Design review: a minibinder against a class I SAM-dependent methyltransferase

The starting design is a 70-residue minibinder that lays three strands across a mostly helical surface of a class I SAM-dependent methyltransferase from Cellulomonadaceae. All structures and outcomes here are computed predictions, and none has been tested by experiment.

Target sequence: MKSHRSSSTNAQQRATGTSSQNTTTDQLLRYYATEMQERADRPLGAERTARVTAFTADLADHDTVLEIGCGGGRDGRILATGRGRYLGVDLSPEGVAICRDLGLDAQVASATDLPFRDRSIDAVWSMSTLMHLTDDQFTTALAEIARVLRDGGVAAIGVWGHEPALASTDEHGRFFNRRTDADLRRALAHVGSVEEFETWYHDGTGHHYQWARVRRG

Starting design: MSEDDIYPAKAEFEVAGKKYVVIVVLQGDSVYVATPIPKEELSKPEGKRAVEEAARLAEELIEELRRRAQ

Structure prediction before any mutation:
């Protein structure tokens, strides 16, 4: 079993008032996530919520944040609480409609052809989305992220990965291109400097989650 | 309510002429709080006051969010 703890801890997580919330509730969230049949996998719900909350709090006044793969608006509702502007894109017209019903500024678009001007985005958030891209599409999407980010802008990217690389299609026909840590790091370097790279939910077979923060330089 | 429901809120405040934000998210019974305070400020009096003010505002936001969540 391998665990990587290369991420730096942001001071933003030191607000007083450690939640006195029910430990039972936290245990239920972890229980539901483990029903996905991943031995070492941890639920993404609680940890993802904490990370998107911290990312949102780090956004400067008037920052524009772009969510790639906005889905049904879960992360977008938090990102839109930030001090600036939220923009979302997704390939699914149904997902975009749900986001718009929630009041989010979302549109149908491909990660490989983002409908934004060069250097018009201060921050990018994309979770569990880019792993569905072929290698050529992934290269194009990363070039689009680099194009739309301003100098000094940041991207937080999370995807499922595998050691060794594994491309597969699930029971619902969804393509997964799970990249090794090395391949993902190399690809992300085309966007900018990889400031954080963490891996979680190792199941002992090579399957794990990959999280990175990348700064366009 | 549903454990998948997400209720976010924010409060902005100032300490010693410097602006801060606290973001609070209620998800089911879980609460998430984030306040971006630079590490070098945390040992200073004004940084400690900012943490205290963020905690006070977070408690107010949590109560408001729980009312909205019913």
């Amino acid at each position: 079993m391998k665990s990587h703890r290369s991420s730096s801890t942001n001071a933003q997580q030191r607000a007083t008032g450690t939640s006195s919330q029910n430990t039972t509730t936290d245990q239920l969230l972890r229980y539901y996530a483990t029903e996905m049949q991943e031995r070492a996998d941890r639920p993404l719900g609680a940890e993802r919520t904490a990370r998107v909350t911290a990312f949102t709090a780090d956004l400067a006044d008037h920052d524009t944040v772009l969510e790639i793969g906005c889905g049904g608006g879960r992360d977008g509702r938090i990102l839109a609480t930030g001090r600036g502007r939220y923009l979302g894109v997704d390939l699914s017209p149904e997902g975009v409609a749900i986001c718009r019903d929630l009041g989010l500024d979302a549109q149908v678009a491909s990660a490989t052809d983002l409908p934004f001007r060069d250097r018009s985005i201060d921050a990018v958030w994309s979770m569990s989305t880019l792993m569905h891209l072929t290698d050529d599409q992934f290269t194009t999407a990363l070039a689009e992220i680099a194009r739309v980010l301003r100098d000094g802008g940041v991207a937080a990217i999370g995807v499922w990965g595998h050691e060794p690389a594994l491309a597969s299609t699930d029971e619902h026909g969804r393509f997964f291109n799970r990249r090794t840590d090395a391949d993902l790091r190399r690809a992300l370097a085309h966007v900018g400097s990889v400031e954080e790279f963490e891996t979680w939910y190792h199941d002992g077979t090579g399957h794990h989650y990959q999280w990175a923060r990348v700064r366009r330089g | 309510m549903s454990e998948d429901d997400i209720y976010p809120a924010k409060a902005e405040f100032e300490v010693a002429g410097k602006k801060y934000v606290v973001i609070v998210v209620l998800q089911g019974d879980s609460v998430y709080v984030a306040t971006p305070i630079p590490k070098e400020e945390l040992s200073k009096p004004e940084g400690k006051r900012a943490v205290e003010e963020a905690a006070r505002l977070a408690e107010e936001l949590i109560e408001e969010l729980r009312r909205r969540a019913q």

On the binder's first strand, Ile6 and Pro8 rest against target Ile78, Lys10 hydrogen-bonds to the backbone of target Thr81 and Gly82, and Glu12 lies near target Asp61 and Arg83. The second strand sets Val21, Ile23, Val25 and Gln27 along a path from target Arg83 past Ala57 and Thr53 to Thr49. Tyr32 and Ala34 on the third strand also meet target Thr53, and Pro36 in the following loop touches target Ala57.

1. The swap p.Pro8Asp has a strongly unfavorable predicted effect on binding. Binder Pro8 sits against target Ile78 and Thr81, whereas the aspartate variant cannot be placed reliably on the target. A likely reason is the cost of stripping water from a carboxylate to set it beside a nonpolar side chain.

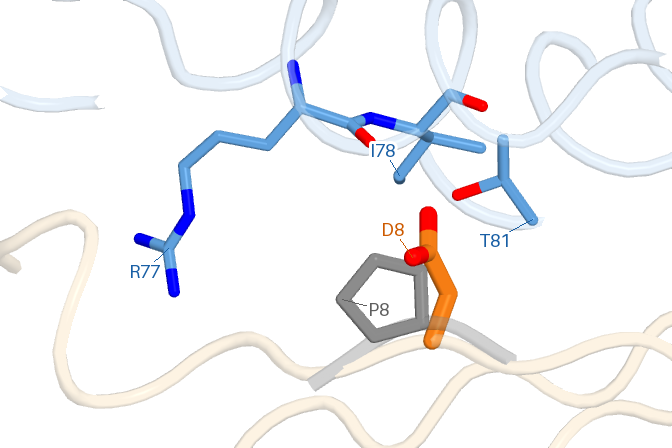
An overlay shows p.Pro8Asp with the old side chain in gray, the new one in orange and target Arg77, Ile78 and Thr81 in blue. Here and below, any dashes link polar atoms that lie close in one sampled model; the text counts only contacts that most of the models share.

2. As a variant of the running best, p.Thr35Asn is predicted to be a far weaker binder. Thr35, on the binder's third strand, has no stable target contact, yet the swap leaves the binding mode uncertain. The contacts do not explain this, although β-branched threonine generally suits a strand better than asparagine does.

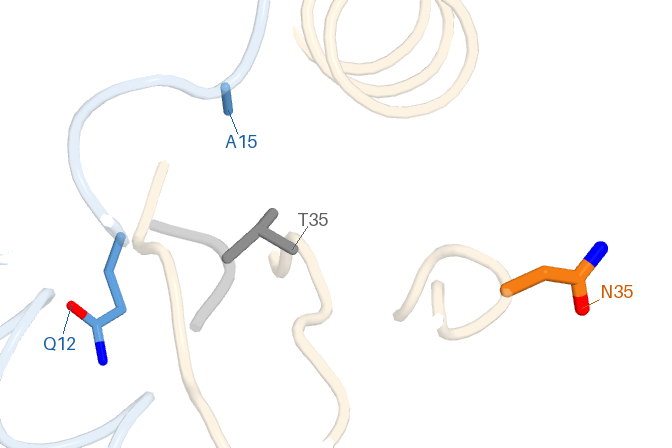
An overlay shows p.Thr35Asn with target Gln12 and Ala15.

3. If you make p.Ile23Tyr + p.Thr35Leu + p.Lys39Phe in this binder, predicted binding goes down sharply. Of the original residues, only second-strand Ile23 steadily meets the target, at Thr53 and Ala57; Thr35 and the loop residue Lys39 do not. The variant has no dependable placement. Tyrosine may be too bulky for so close a fit, but no swap can be blamed alone.

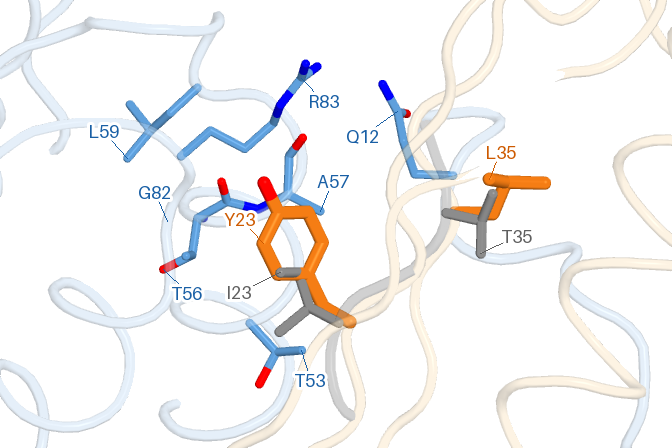
An overlay shows p.Ile23Tyr + p.Thr35Leu with target residues including Thr53, Thr56 and Ala57.

4. For p.Ala9Gly against this target, the prediction is favorable. Either residue at this first-strand position only grazes target Thr81, but the binder shifts and its Ile23 gains contact with target Thr56. Losing the methyl group may let the sheet settle more closely. This variant becomes the running best.

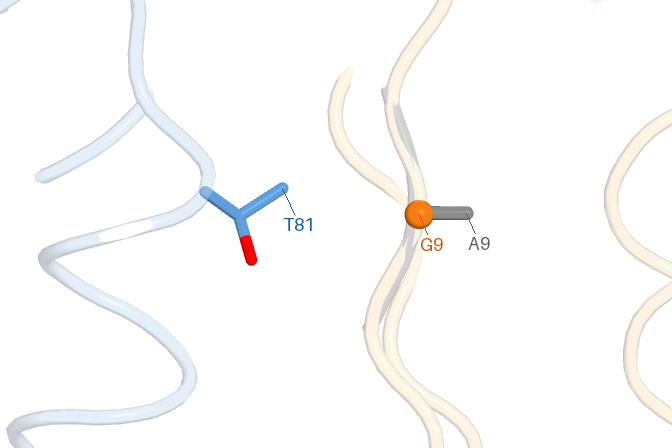
An overlay shows p.Ala9Gly with target Thr81.

5. The swap p.Lys48Thr appears in the model to impair binding severely. Neither residue at this position in the binder's first helix holds a target contact, so the loss has no direct explanation, though the binder does move. Threonine's weaker preference for helices may contribute.

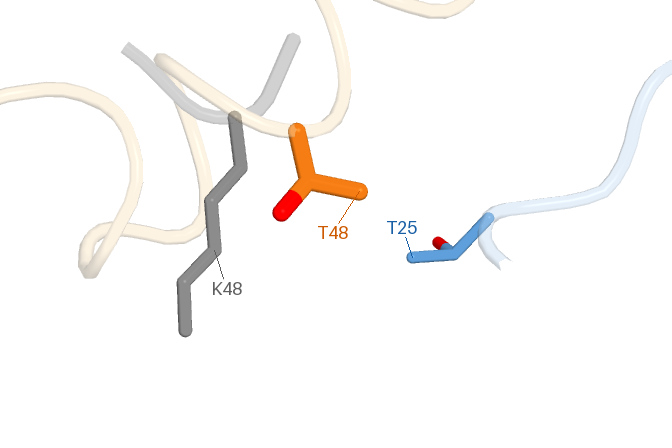
The swap p.Lys48Thr is shown with target Thr25.

6. The swap p.Ile37Asp is worth a look, because it greatly impairs predicted binding. This binder loop position has no lasting target contact before or after. The binder shifts and its Glu12 leaves the like charge of target Asp61, which ought to help, so the contacts leave the result unexplained.

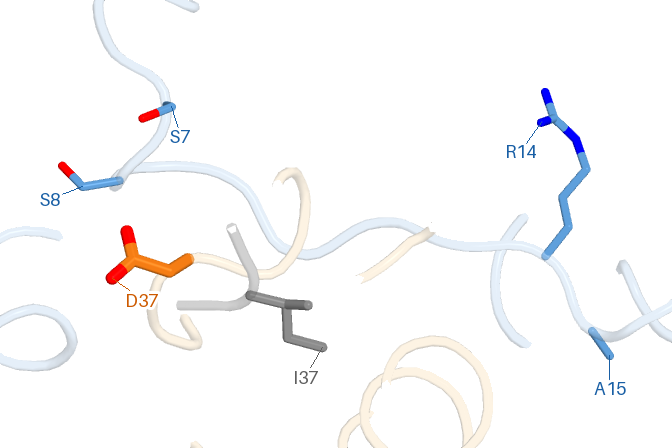
The swap p.Ile37Asp is shown with target Ser7, Ser8, Arg14 and Ala15.

7. For p.Gly9Leu, the computed effect on binding is strongly unfavorable. Binder Gly9 just brushes target Thr81, and with leucine no convincing complex emerges. Glycine does better than alanine here and far better than leucine, which suggests a need for minimal bulk or a more flexible backbone.

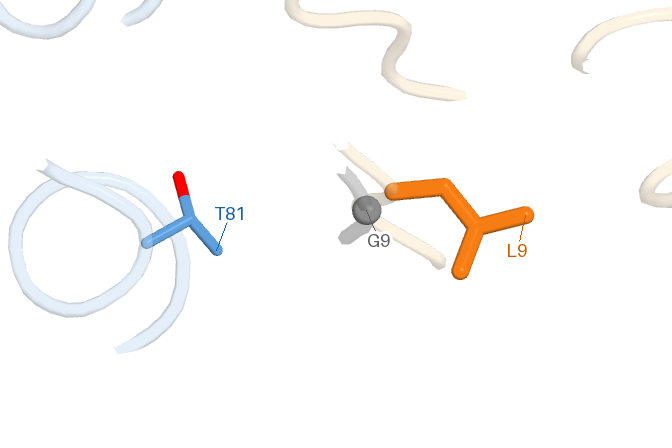
The swap p.Gly9Leu is shown with target Thr81.

8. As a variant of the running best, p.Glu12Asn is a weaker binder in the model. The swap removes a negative charge near target Asp61, but asparagine hardly reaches target Arg83, against which glutamate rests. As the binder moves, its Val21 loses target Ala57 and its Ala55 gains target Leu28. Reaching Arg83 may matter more than relieving the repulsion.

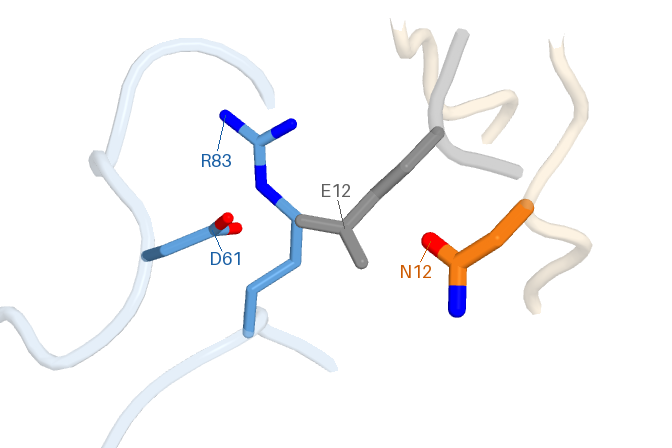
The swap p.Glu12Asn is shown with target Asp61 and Arg83.

9. If you make p.Glu52Leu, predicted binding stays about the same. Glu52, in the binder's first helix, has no regular partner on the target, and leucine only skims target Thr25 in a shifted pose. So light a touch probably buries little nonpolar surface. The swap is not carried forward.

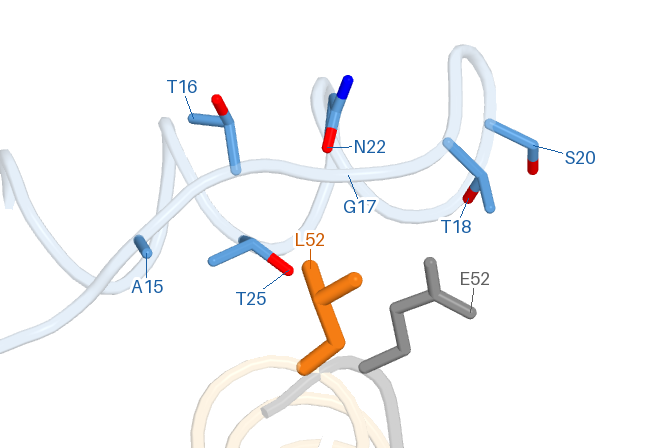
The swap p.Glu52Leu is shown with target residues including Ser20, Asn22 and Thr25.

10. For p.Glu3Lys + p.Val33Phe + p.Leu42Met, the prediction is very unfavorable. Third-strand Val33 lies against target Leu28, while binder loop residues Glu3 and Leu42 make no consistent contact. The variant finds no well-defined position on the target. Phenylalanine may overfill the space that valine occupies, but the swaps are not tested separately.

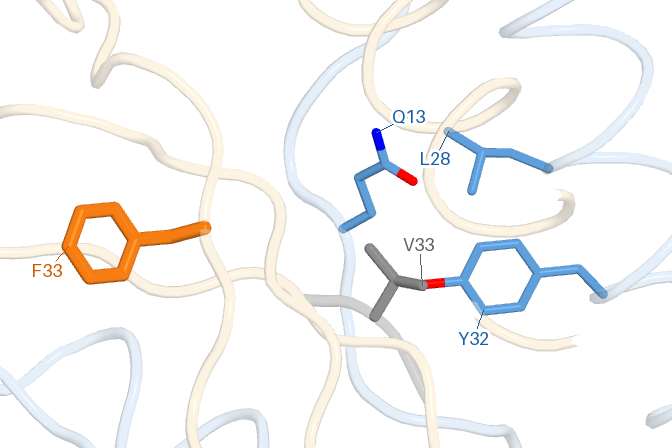
An overlay shows p.Val33Phe with target Gln13, Leu28 and Tyr32.

11. The combination p.Asp4Gly + p.Lys19Arg + p.Val21Ile appears to improve modelled binding. On the second strand, Lys19 scarcely reaches target Asp61 and Arg83, whereas Arg19 forms a salt bridge with Asp61. Ile21 keeps valine's contacts with target Ala57 and Arg83, and loop position 4 still has no steady partner. The binder shifts, and its Gln27 loses packing against target Thr49. Arginine's long reach and broad charged group plausibly help, though their share is not isolated. All three swaps join Gly9 in the running best.

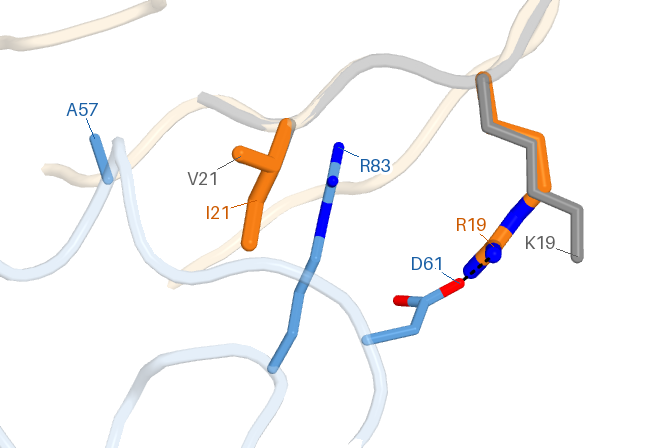
An overlay shows p.Lys19Arg + p.Val21Ile with target Ala57, Asp61 and Arg83.

12. The combination p.Lys10Ser + p.Thr35Arg + p.Ile37Thr deserves a look, because it is expected to weaken binding greatly. Ser10 trades lysine's packing on target Thr81 for a hydrogen bond to that residue's backbone. Position 35 exchanges a faint touch on target Ser7 for one on Ala57, and Thr37 newly packs against Ala57 and hydrogen-bonds to its backbone. In the shifted pose, however, binder Tyr32 loses target Thr53, binder Pro36 loses Ala57, and binder Arg19 nears the positive target Arg83. The new bonds may not repay these costs, and the responsible swap is unknown.

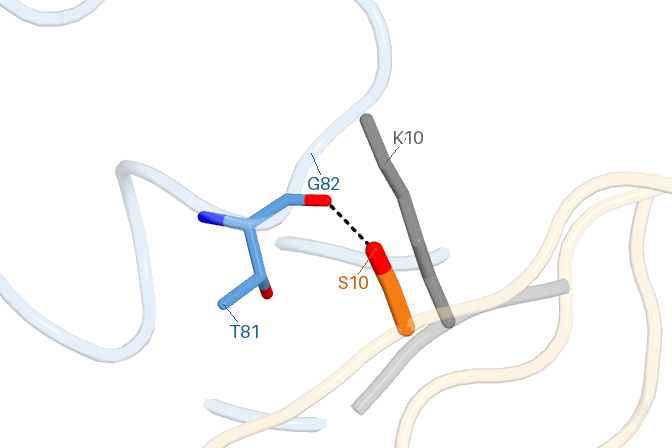
The swap p.Lys10Ser is shown with target Thr81 and Gly82.

13. The swap p.Pro36Asp has a favorable predicted effect on binding. The loop proline rests on target Ala57 and Asp58, whereas aspartate forms a salt bridge with target Arg83. The binder shifts, its Lys10 regains a hydrogen bond to the backbone of target Thr81, and its Arg19 approaches Arg83. The added negative charge may offset repulsion between these arginines. Asp36 is kept in the running best.

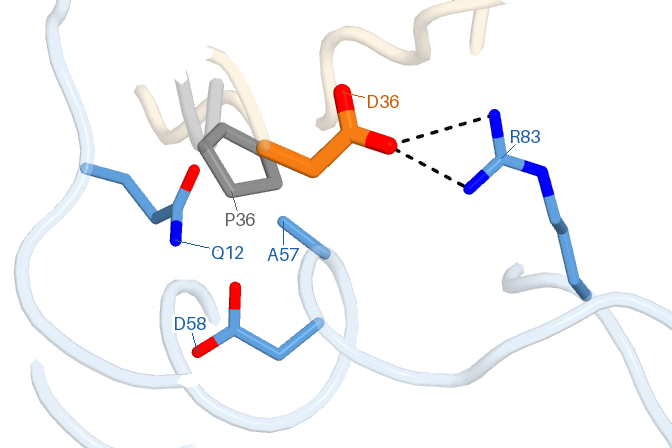
An overlay shows p.Pro36Asp with target Gln12, Ala57, Asp58 and Arg83.

14. As a variant of the running best, p.Ile6Phe is predicted to bind more weakly. Phenylalanine keeps isoleucine's packing on target Arg74 and Ile78 and its backbone hydrogen bond to target Arg77. It also leans on Arg77, and binder Val25 gains target Thr49 as the pose changes. These added contacts do not account for the decline; the ring may simply fit less comfortably.

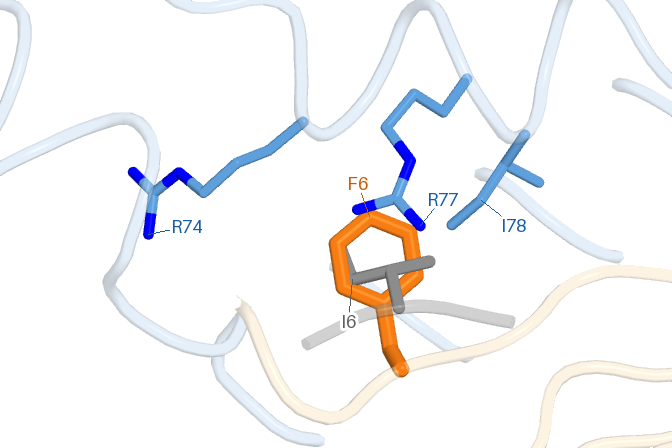
The swap p.Ile6Phe is shown with target Arg74, Arg77 and Ile78.

15. If you make p.Lys10Ile, computed binding falls steeply. Binder Lys10 both lies against target Thr81 and hydrogen-bonds to its backbone, and the variant has no trustworthy bound arrangement. Isoleucine's shorter side chain cannot donate a hydrogen bond. Serine can, yet its three-swap variant also fares badly, so length may matter too.

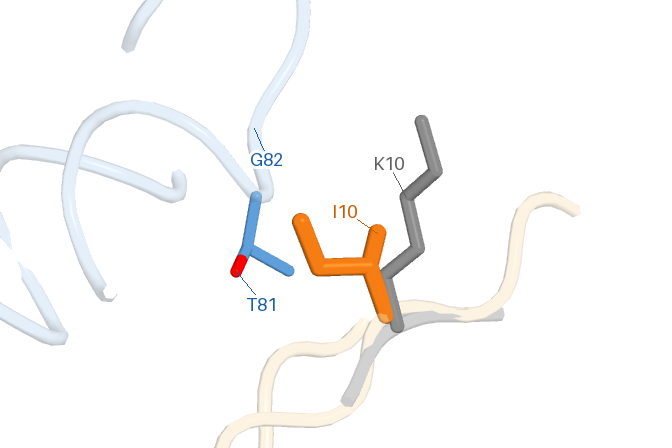
An overlay shows p.Lys10Ile with target Thr81 and Gly82.

The best design overall is variant 13, which carries p.Asp4Gly + p.Ala9Gly + p.Lys19Arg + p.Val21Ile + p.Pro36Asp. It is predicted to bind far better than the starting design, and its interface is modelled with confidence.

Final design: MSEGDIYPGKAEFEVAGKRYIVIVVLQGDSVYVATDIPKEELSKPEGKRAVEEAARLAEELIEELRRRAQ

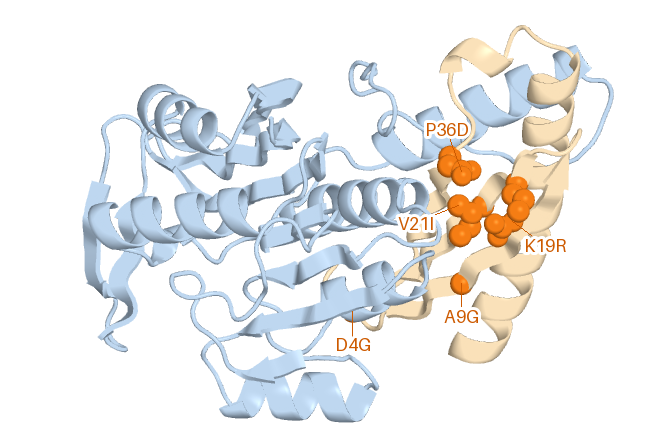
The whole final complex is shown with the target in pale blue, the binder in pale orange and side chains that differ from the start as orange spheres.

The predictions favor a sheet with compact nonpolar side chains against the target's helices. Binder Ile6, Pro8 and Val25 surround target Ile78, while binder Ile21, Ile23 and Ala34 cover the target from Thr53 to Ala57. Binder Tyr32 spreads its ring over target Ala46, Thr49, Ala50 and Thr53, and binder Gln27 and Lys10 supply hydrogen bonds to target Thr49 and Thr81, respectively.

At the charged edge, they favor acidic residues at binder positions 12 and 36, both of which form salt bridges with target Arg83 in the final design. Arginine at 19 complements target Asp61, although its support comes only from a combined variant. Glycine is the best residue tried at 9.

They argue against aspartate at binder positions 8 and 37, added bulk at 6 and 9, isoleucine at 10, asparagine at 12 and 35, and threonine at 48. Aromatic rings at 23 and 33 are suspect but untested alone. Positions 35, 37 and 48 call for particular care, since a residue with no steady target contact can still matter greatly to predicted binding.